# Tuning a minibinder against a bacterial DUF433 domain-containing protein

The binder covers a surface of loops and helical segments on its target, a bacterial DUF433 domain-containing protein. This surface includes a glycine-rich loop carrying a cysteine, a largely hydrophobic patch with an arginine beside it, a tyrosine-proline-serine loop, and an acidic stretch near the C-terminus. The binder is a helical protein of 88 residues.

Target sequence: MTSALQKAEVLLQEMSIGEKAQLAKWLTDDLSYRLPGVEKTTGVCGGSACIVRTRIPVWLLVEALHSGASEAQLLLSYPSLRAEDLTNAWAYYRANKVEIDGEIVENESIEV

Starting binder sequence: SNVTLEELVQMFRDVKARGVTSEDTDKALEMVEELVKAGSMKSKDRLEMEDLLEGIIESHKNEPRKYEDAEIFVGLFKRMAKKYLRQQ

Predicted structure:
Amino acid sequence: MTSALQKAEVLLQEMSIGEKAQLAKWLTDDLSYRLPGVEKTTGVCGGSACIVRTRIPVWLLVEALHSGASEAQLLLSYPSLRAEDLTNAWAYYRANKVEIDGEIVENESIEV
Amino acid sequence: SNVTLEELVQMFRDVKARGVTSEDTDKALEMVEELVKAGSMKSKDRLEMEDLLEGIIESHKNEPRKYEDAEIFVGLFKRMAKKYLRQQ
């Protein structure tokens, strides 16, 4: 049994029913044939989850959205993005809220 | 072999003038890691660079491709600098 599976067993014991249901959906989608449009690559984006094909971190898009940017503004400001990339980014965020919120807090300056 | 804070600041001026590439971003992240681990960069130094970093974004705001690259550069630099400084 790998260390990753041992950690997963601990997390499953602490997860709500809703969180487990979401995890099952993600595993099914991932195993079924396609990537969720977001990946982590060592040495890219500091290891942060990024939109595939790009170097745009999910946390950067979420931070912009929380600061009042519309999806239309994001697509105009980030030519590498497609509308489906935003859908994938928001899905990743909903599933990994602690991770992404943590990255946003780390990135906030003392002065806004 | 040793990166200096002045070399990092000069890189920021260069990308502010010409735009940012992904190679610039990778290099800046390597430089900040080295500077922090060597004790050559402290939290004060990162904060003092904020205006220059914002200037990189502002200089390219009207060219979407350059704007994208500038936002990624500045966002990643700030996050990774904070991360490395906390690990000290």
């Amino acid at each position: 049994m790998t260390s990753a599976l041992q950690k997963a067993e601990v997390l499953l014991q602490e997860m709500s029913i809703g969180e487990k249901a979401q995890l099952a959906k993600w595993l099914t989608d991932d195993l079924s044939y396609r990537l969720p449009g977001v990946e982590k690559t060592t040495g890219v984006c500091g290891g942060s989850a990024c939109i595939v094909r790009t170097r745009i971190p999910v946390w950067l898009l979420v931070e912009a959205l929380h600061s009042g940017a519309s999806e239309a503004q994001l697509l105009l400001s980030y030519p590498s993005l497609r509308a489906e990339d935003l859908t994938n980014a928001w899905a990743y965020y909903r599933a990994n809220k602690v991770e992404i919120d943590g990255e946003i807090v780390e990135n906030e300056s003392i002065e806004v | 072999s040793n990166v200096t804070l002045e070399e990092l600041v000069q890189m920021f001026r260069d990308v502010k003038a010409r735009g940012v590439t992904s190679e610039d971003t990778d290099k800046a992240l390597e430089m900040v890691e080295e500077l922090v681990k060597a004790g050559s960069m402290k939290s004060k130094d990162r904060l003092e660079m904020e205006d220059l970093l914002e200037g990189i974004i502002e200089s390219h705001k009207n060219e979407p491709r350059k704007y994208e690259d500038a936002e990624i550069f500045v966002g990643l630099f700030k996050r990774m600098a904070k991360k490395y400084l906390r690990q000290q």

All structures and binding outcomes described here are computed, and none is measured in an experiment. Each variant makes one mutation in the current lead, meaning the best design so far, and is compared with that lead.

## Helix 3 of the binder

Ser43Val, made in the starting design, lowers predicted affinity. The binder's Ser43 has no consistent contact with the target, and the model cannot place the valine variant reliably. Contacts do not explain the loss, and serine stays.

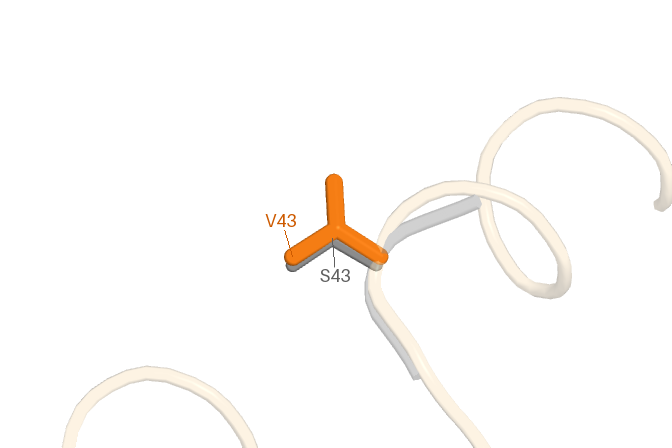
Ser43Val is overlaid on the lead's pose, with the old side chain gray and the new one orange; target residues, blue in close-ups, are too distant to appear here. Dashes in these pictures mark polar contacts in a single prediction; only those that persist from model to model count as bonds in the text.

With Arg46Tyr, the design is less likely to bind, by the model. Arg46 lies about one helical turn from Ser43 and also lacks a regular partner on the target. The tyrosine variant has no dependable bound structure, so the cause is unclear, and the lead is unchanged.

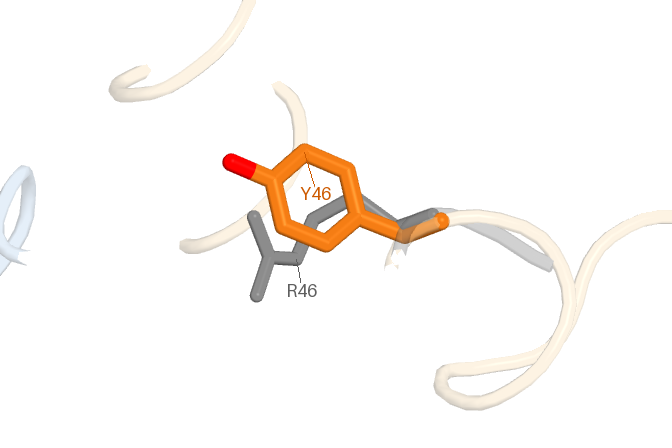
Arg46Tyr is overlaid on the lead's pose, with no target residue near enough to draw.

## Along helix 4

Tyr67Arg is predicted to destabilize the complex. In the current lead, the tyrosine rests against the target's Ser77, whereas with arginine the binder's placement becomes uncertain. A flexible, charged chain may be a poor substitute for the ring's flat packing surface.

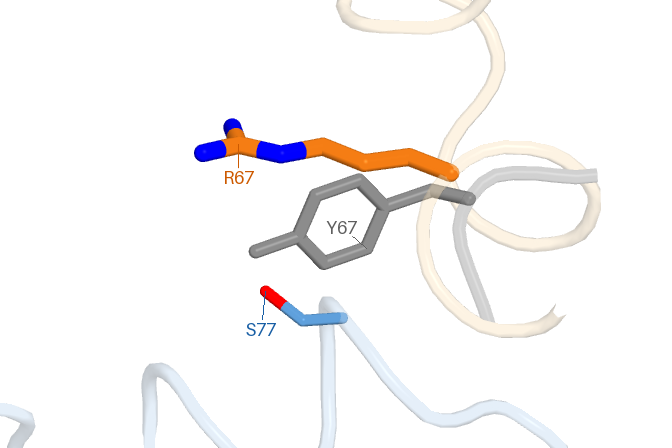
Tyr67Arg is superimposed on the lead's pose beside target Ser77.

Predicted affinity falls with Arg86Val. Near the binder's C-terminus, Arg86 only grazes the target's Glu106, and the valine variant yields no reliable complex. So faint a contact explains little, although a positive charge may be useful near this acidic region.

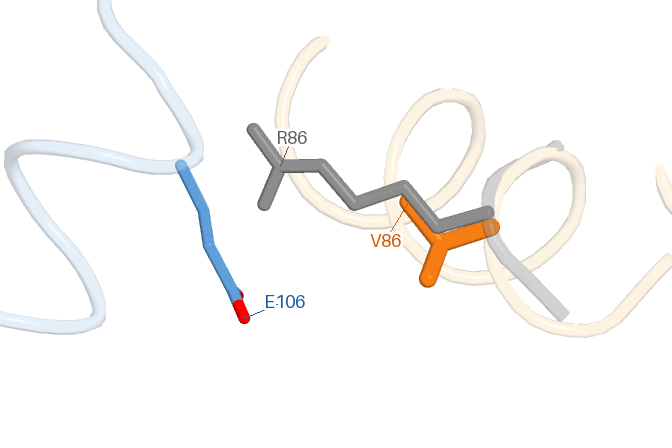
Arg86Val is overlaid on the lead's pose near target Glu106.

Arg79Ile is expected to reduce affinity. The binder's Arg79 forms salt bridges with target Glu103 and Glu106, a hydrogen bond to Ser48 and a backbone hydrogen bond to Asn107. It also lies against Trp59, Glu103 and Asn107. Isoleucine's short hydrocarbon side chain cannot sustain that polar network, which probably explains why the model finds no convincing fit. The starting design remains the current lead.

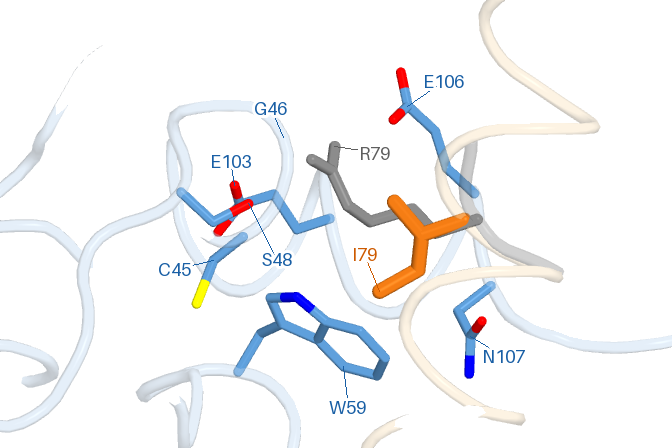
Arg79Ile is overlaid on the lead's pose among target Ser48, Trp59, Glu103, Glu106 and Asn107.

Predicted affinity rises with Leu76Met. The binder's leucine sits against target Cys45 and Pro57, and methionine keeps both contacts while also reaching Trp59. Its flexible, unbranched chain plausibly follows this hydrophobic surface more closely, and sulfur often packs well against aromatic rings. Binder Leu29 also gains contact with target Cys45. This variant becomes the current lead.

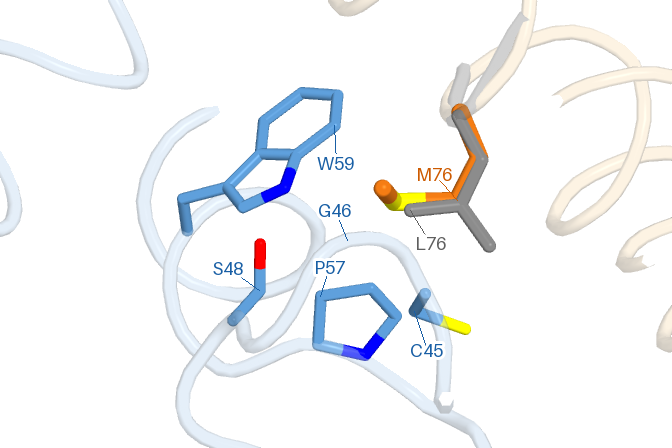
Leu76Met is shown with target Cys45, Gly46, Ser48, Pro57 and Trp59.

## The target's tail and central patch

Ser43Val, now made alongside Met76, leaves predicted affinity about the same. Where serine has no lasting contact, valine brushes Ile110 in the target's tail. Binder Leu47 also meets Ile110, and binder Lys82 adds a hydrogen bond to the backbone of target Val105. These additions bring no clear benefit, so the mutation is not kept.

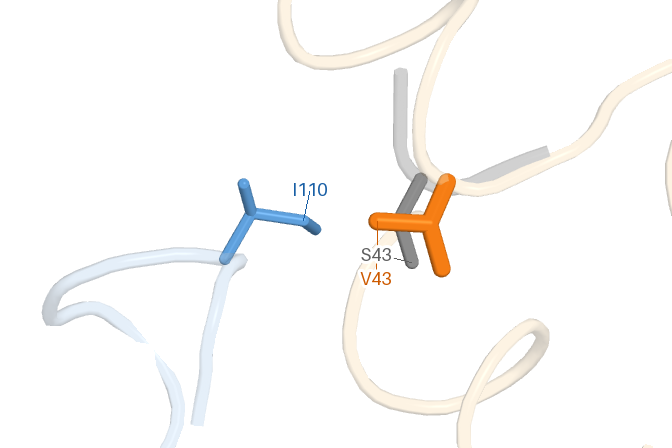
Ser43Val is shown near target Ile110.

Met80Arg makes the design far less likely to bind, by the model. The binder's Met80 lies against Gly46 in the target's glycine-rich loop, and the arginine variant has no well-defined bound position. Packing against glycine means approaching the backbone closely, which may leave a charged group too little room or access to water.

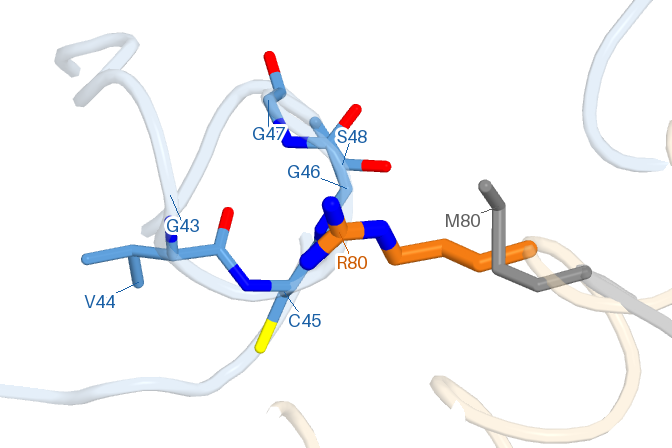
Met80Arg is overlaid on the lead's pose beside the target loop from Gly43 to Ser48.

Gly75Leu is predicted to destabilize the complex severely. The binder's Gly75 is just within reach of target Trp59 and Asn107, and with leucine the model cannot settle on a binding arrangement. The likely reason is crowding: having no side chain here may let helix 4 sit close to the target.

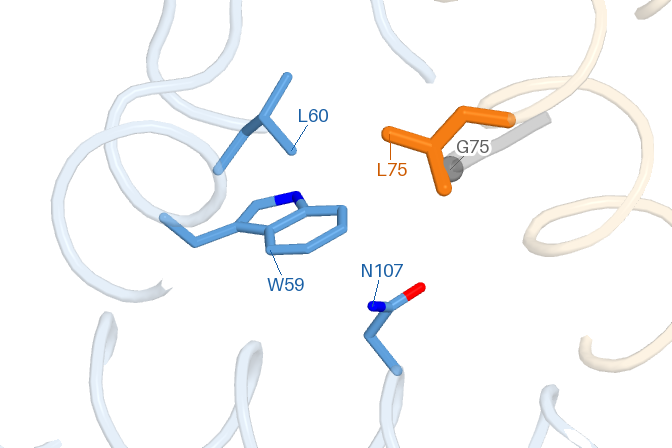
Gly75Leu is shown with target Trp59, Leu60 and Asn107.

## Around the target's Tyr78 and Pro79

With Pro64Glu, predicted affinity is much lower. Pro64, near the start of binder helix 4, rests on the target's Pro79, while the glutamate variant cannot be positioned with confidence. The mutation probably removes both a compact nonpolar contact and a useful restraint on the backbone.

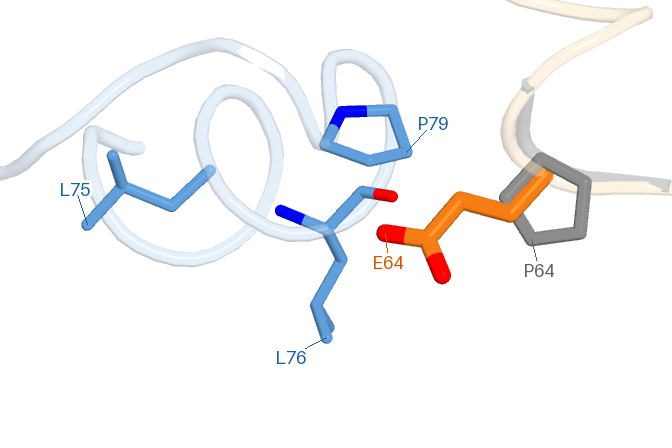
Pro64Glu is superimposed on the lead's pose near target Leu75, Leu76 and Pro79.

Arg65Gly is expected to reduce affinity sharply. In the current lead, Arg65 makes only glancing contact with target Pro79 and Ser80, yet the glycine variant has no trustworthy bound structure. Those contacts seem too slight to account for the loss. Glycine's flexibility may instead loosen this end of the helix.

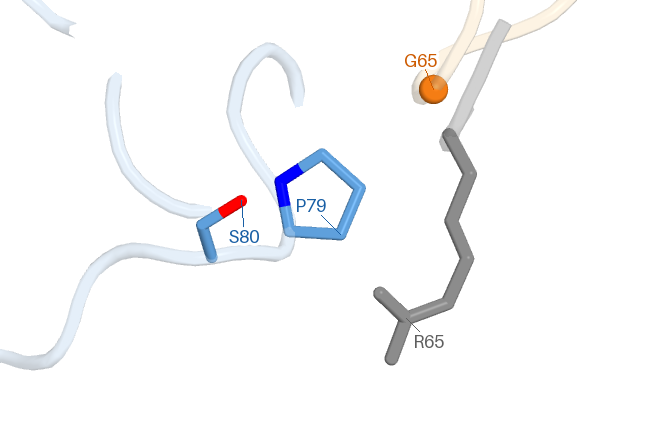
Arg65Gly is shown beside target Pro79 and Ser80.

Predicted affinity falls steeply with Ile72Ala. The binder's Ile72 makes a hydrophobic contact with target Ile56, and trimming it to alanine leaves the complex poorly defined. A lone methyl group probably cannot fill the space between the two proteins.

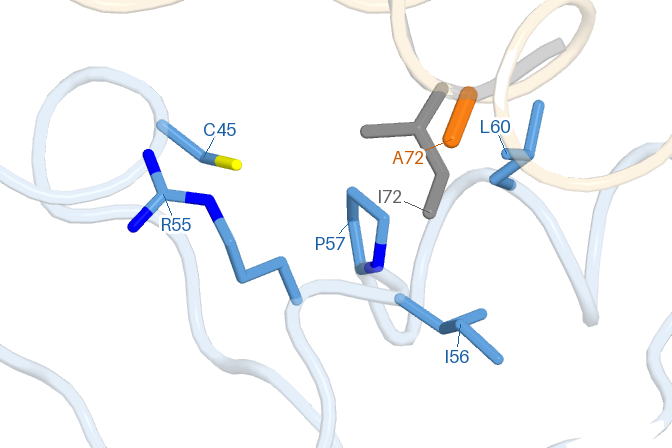
Ile72Ala is overlaid on the lead's pose among target Cys45, Arg55, Ile56, Pro57 and Leu60.

Glu71Leu is predicted to stabilize the complex. Both binder side chains lie against target Tyr78, but leucine offers the ring a wholly nonpolar surface, plausibly avoiding the cost of partly burying a charge. Elsewhere, binder Arg46 gains a salt bridge with target Glu111. The mutation is kept, so the current lead carries Leu71 and Met76.

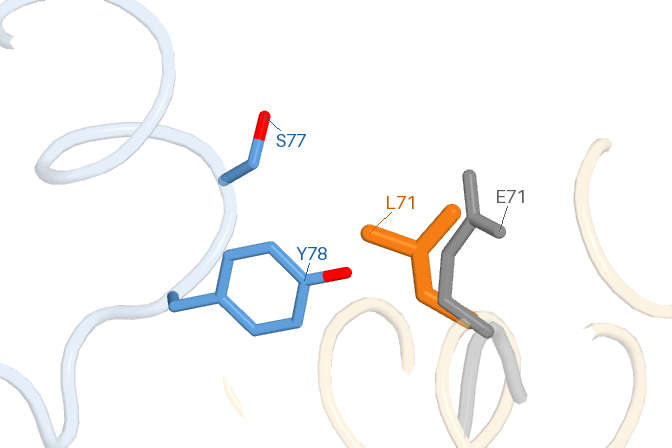
Glu71Leu is shown with target Ser77 and Tyr78.

## The center and edges of the interface

Met76Trp greatly lowers predicted affinity. The binder's methionine fits against target Cys45, Pro57 and Trp59, whereas tryptophan gives no reliable fit. Taken together, leucine, methionine and tryptophan suggest a site that rewards flexible reach but lacks room for a rigid double ring.

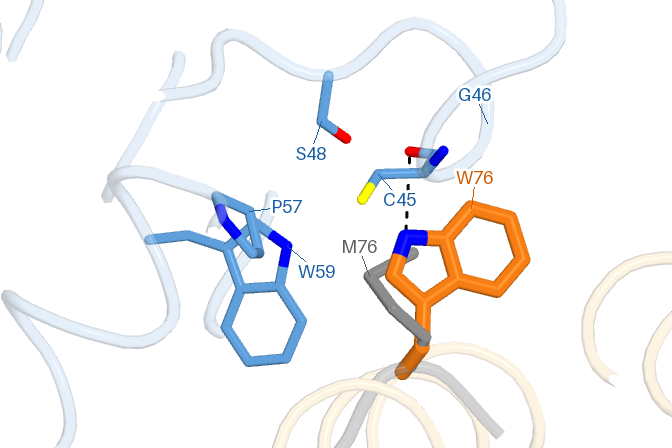
Met76Trp is shown with target Cys45, Gly46, Ser48, Pro57 and Trp59.

With Ser43Val added to Leu71 and Met76, the design is about as likely to bind as before, by the model. In this lead, serine skims target Glu111, while valine settles against Ile110. The salt bridge from binder Arg46 to Glu111 disappears, so the gain and loss may cancel. Serine is retained.

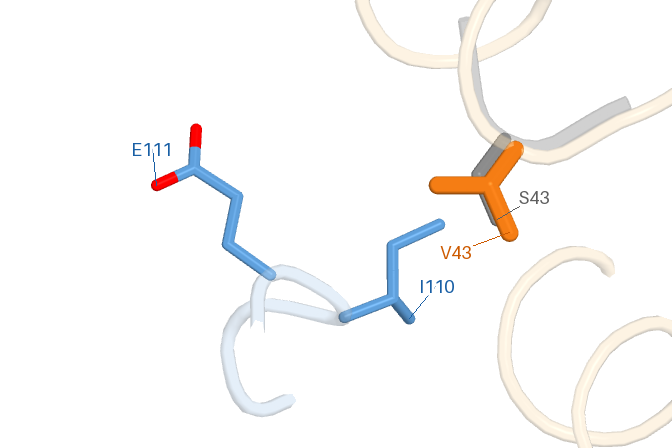
Ser43Val is shown beside target Ile110 and Glu111.

Predicted affinity holds roughly steady with Arg65Asp. In this lead, Arg65 contacts target Pro79 and hydrogen-bonds to Ser80, while aspartate scarcely reaches Pro79. Across the interface, binder Ser43 gains a hydrogen bond to the backbone of target Val112, and binder Arg46 and Lys82 pack against target Glu111, perhaps compensating. Tolerance of a reversed charge fits the idea that glycine's drawback here is flexibility, although the two mutations are made in different leads. Arginine stays.

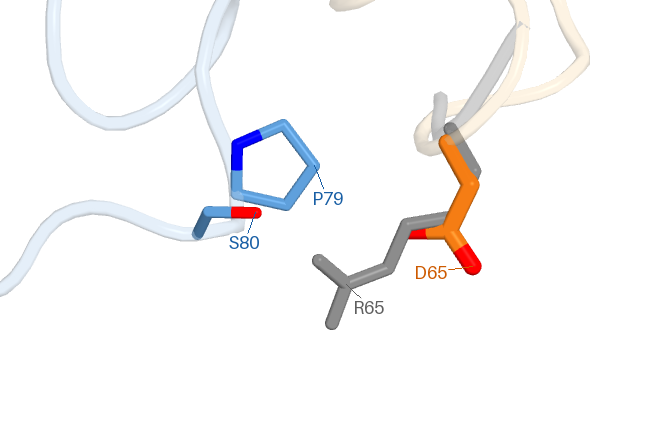
Arg65Asp is shown with target Pro79 and Ser80.

Glu68Tyr is predicted to destabilize the complex greatly. The binder's Glu68 nestles among target Ile56, Tyr78, Pro79 and Ser80, hydrogen-bonding to both the backbone and side chain of Ser80. With tyrosine, the binder's position is unresolved. The bulky ring probably neither fits this niche nor reproduces the carboxylate's hydrogen bonds.

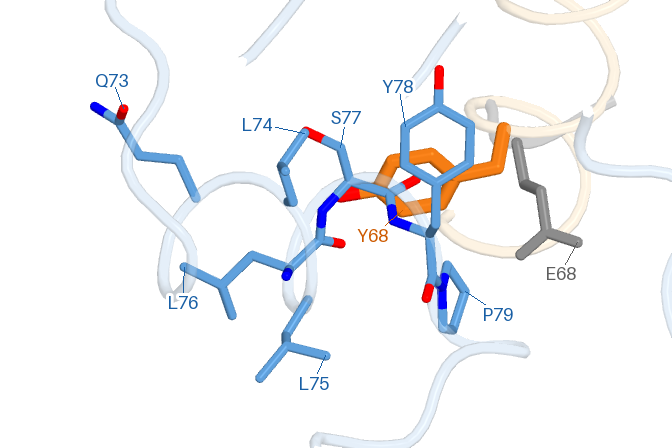
Glu68Tyr is overlaid on the lead's pose beside the target segment from Gln73 to Pro79.

## The flanks formed by helices 3 and 2

Arg46Tyr, made in the lead carrying Leu71 and Met76, is expected to enhance affinity greatly. The binder trades arginine's salt bridge with target Glu111 for tyrosine packing against Ile110. Binder Leu47 also gains contact with target Val112, binder Ile72 meets target Arg55, and binder Lys82 adds a hydrogen bond to target Asn107. Covering the tail's hydrophobic residues may be worth more than the salt bridge.

The same mutation lowers predicted affinity in the starting design, so its value depends on the surrounding sequence. Leu71, Met76 or both may seat the binder so that helix 3 can engage the tail. This variant becomes the current lead.

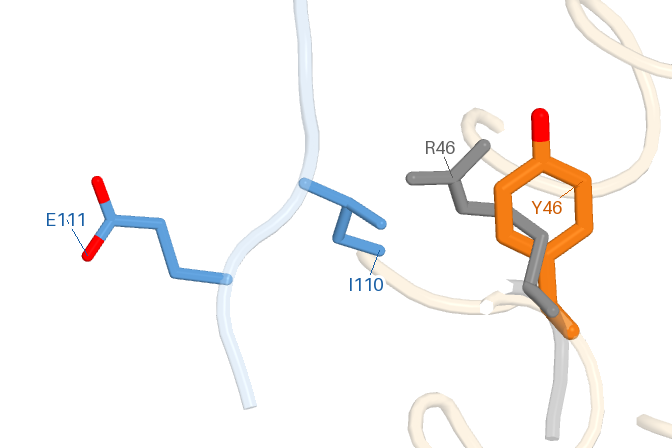
Arg46Tyr is shown with target Ile110 and Glu111.

With Asp26Leu, predicted affinity is far lower. Asp26, on binder helix 2, forms a salt bridge with target Arg55 and a hydrogen bond to the backbone of Cys45. Leucine can make neither and finds no lasting partner. Binder Leu29 also loses contact with target Cys45, as does binder Ile72 with target Arg55 and Pro57, suggesting that the aspartate holds nearby packing in place. The lead keeps Asp26.

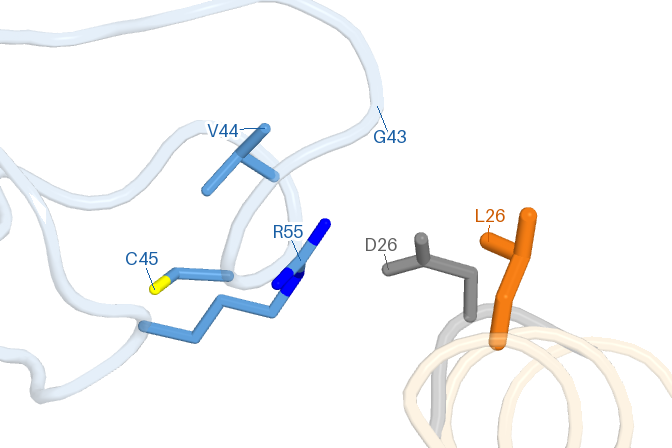
Asp26Leu is shown with target Gly43, Val44, Cys45 and Arg55.

## The whole interface

The best design overall combines Arg46Tyr, Glu71Leu and Leu76Met. Its predicted affinity is much higher than that of the starting design, and its interface is modelled with confidence.

Final binder sequence: SNVTLEELVQMFRDVKARGVTSEDTDKALEMVEELVKAGSMKSKDYLEMEDLLEGIIESHKNEPRKYEDALIFVGMFKRMAKKYLRQQ

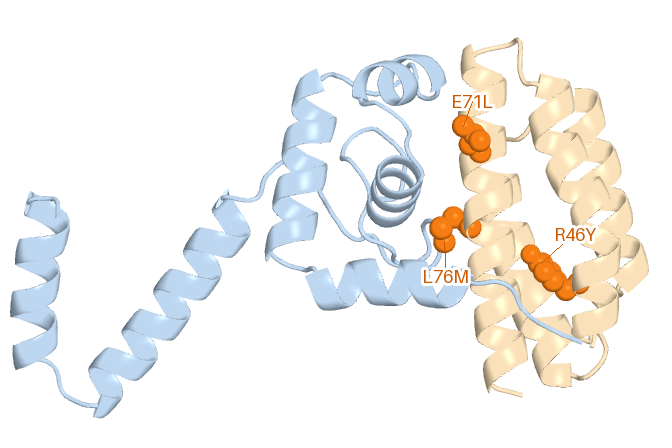
The final complex shows the target in pale blue and the binder in pale orange, with the side chains changed by Arg46Tyr, Glu71Leu and Leu76Met as orange spheres.

The predictions favor a binder whose helix 4 presents a closely fitted, largely nonpolar face. That means leucine at 71 against target Tyr78, isoleucine at 72 against Ile56, and flexible methionine at 76 against Cys45, Pro57 and Trp59. The binder's Pro64, Tyr67 and Met80 are each preferred to the charged replacement tried. With Leu71 and Met76 present, an aromatic tyrosine at binder position 46 extends the packing to Ile110 in the target's tail.

Around this face, the predictions favor matched polar anchors: binder Asp26 for target Arg55, binder Glu68 for target Ser80, and binder Arg79 for target Glu103 and Glu106. In the final model, the binder's basic Lys82, Lys83 and Arg86 also engage the acidic C-terminal region. Binder positions 43 and 65 are more forgiving in the later leads, accepting valine and aspartate respectively without clear gain.

The predictions disfavor replacing the polar anchors with hydrophobic or aromatic residues, shrinking binder position 72, and introducing glycine at 65. They also argue against bulk where the binder appears to sit close to the target, as with leucine at 75 or tryptophan at 76.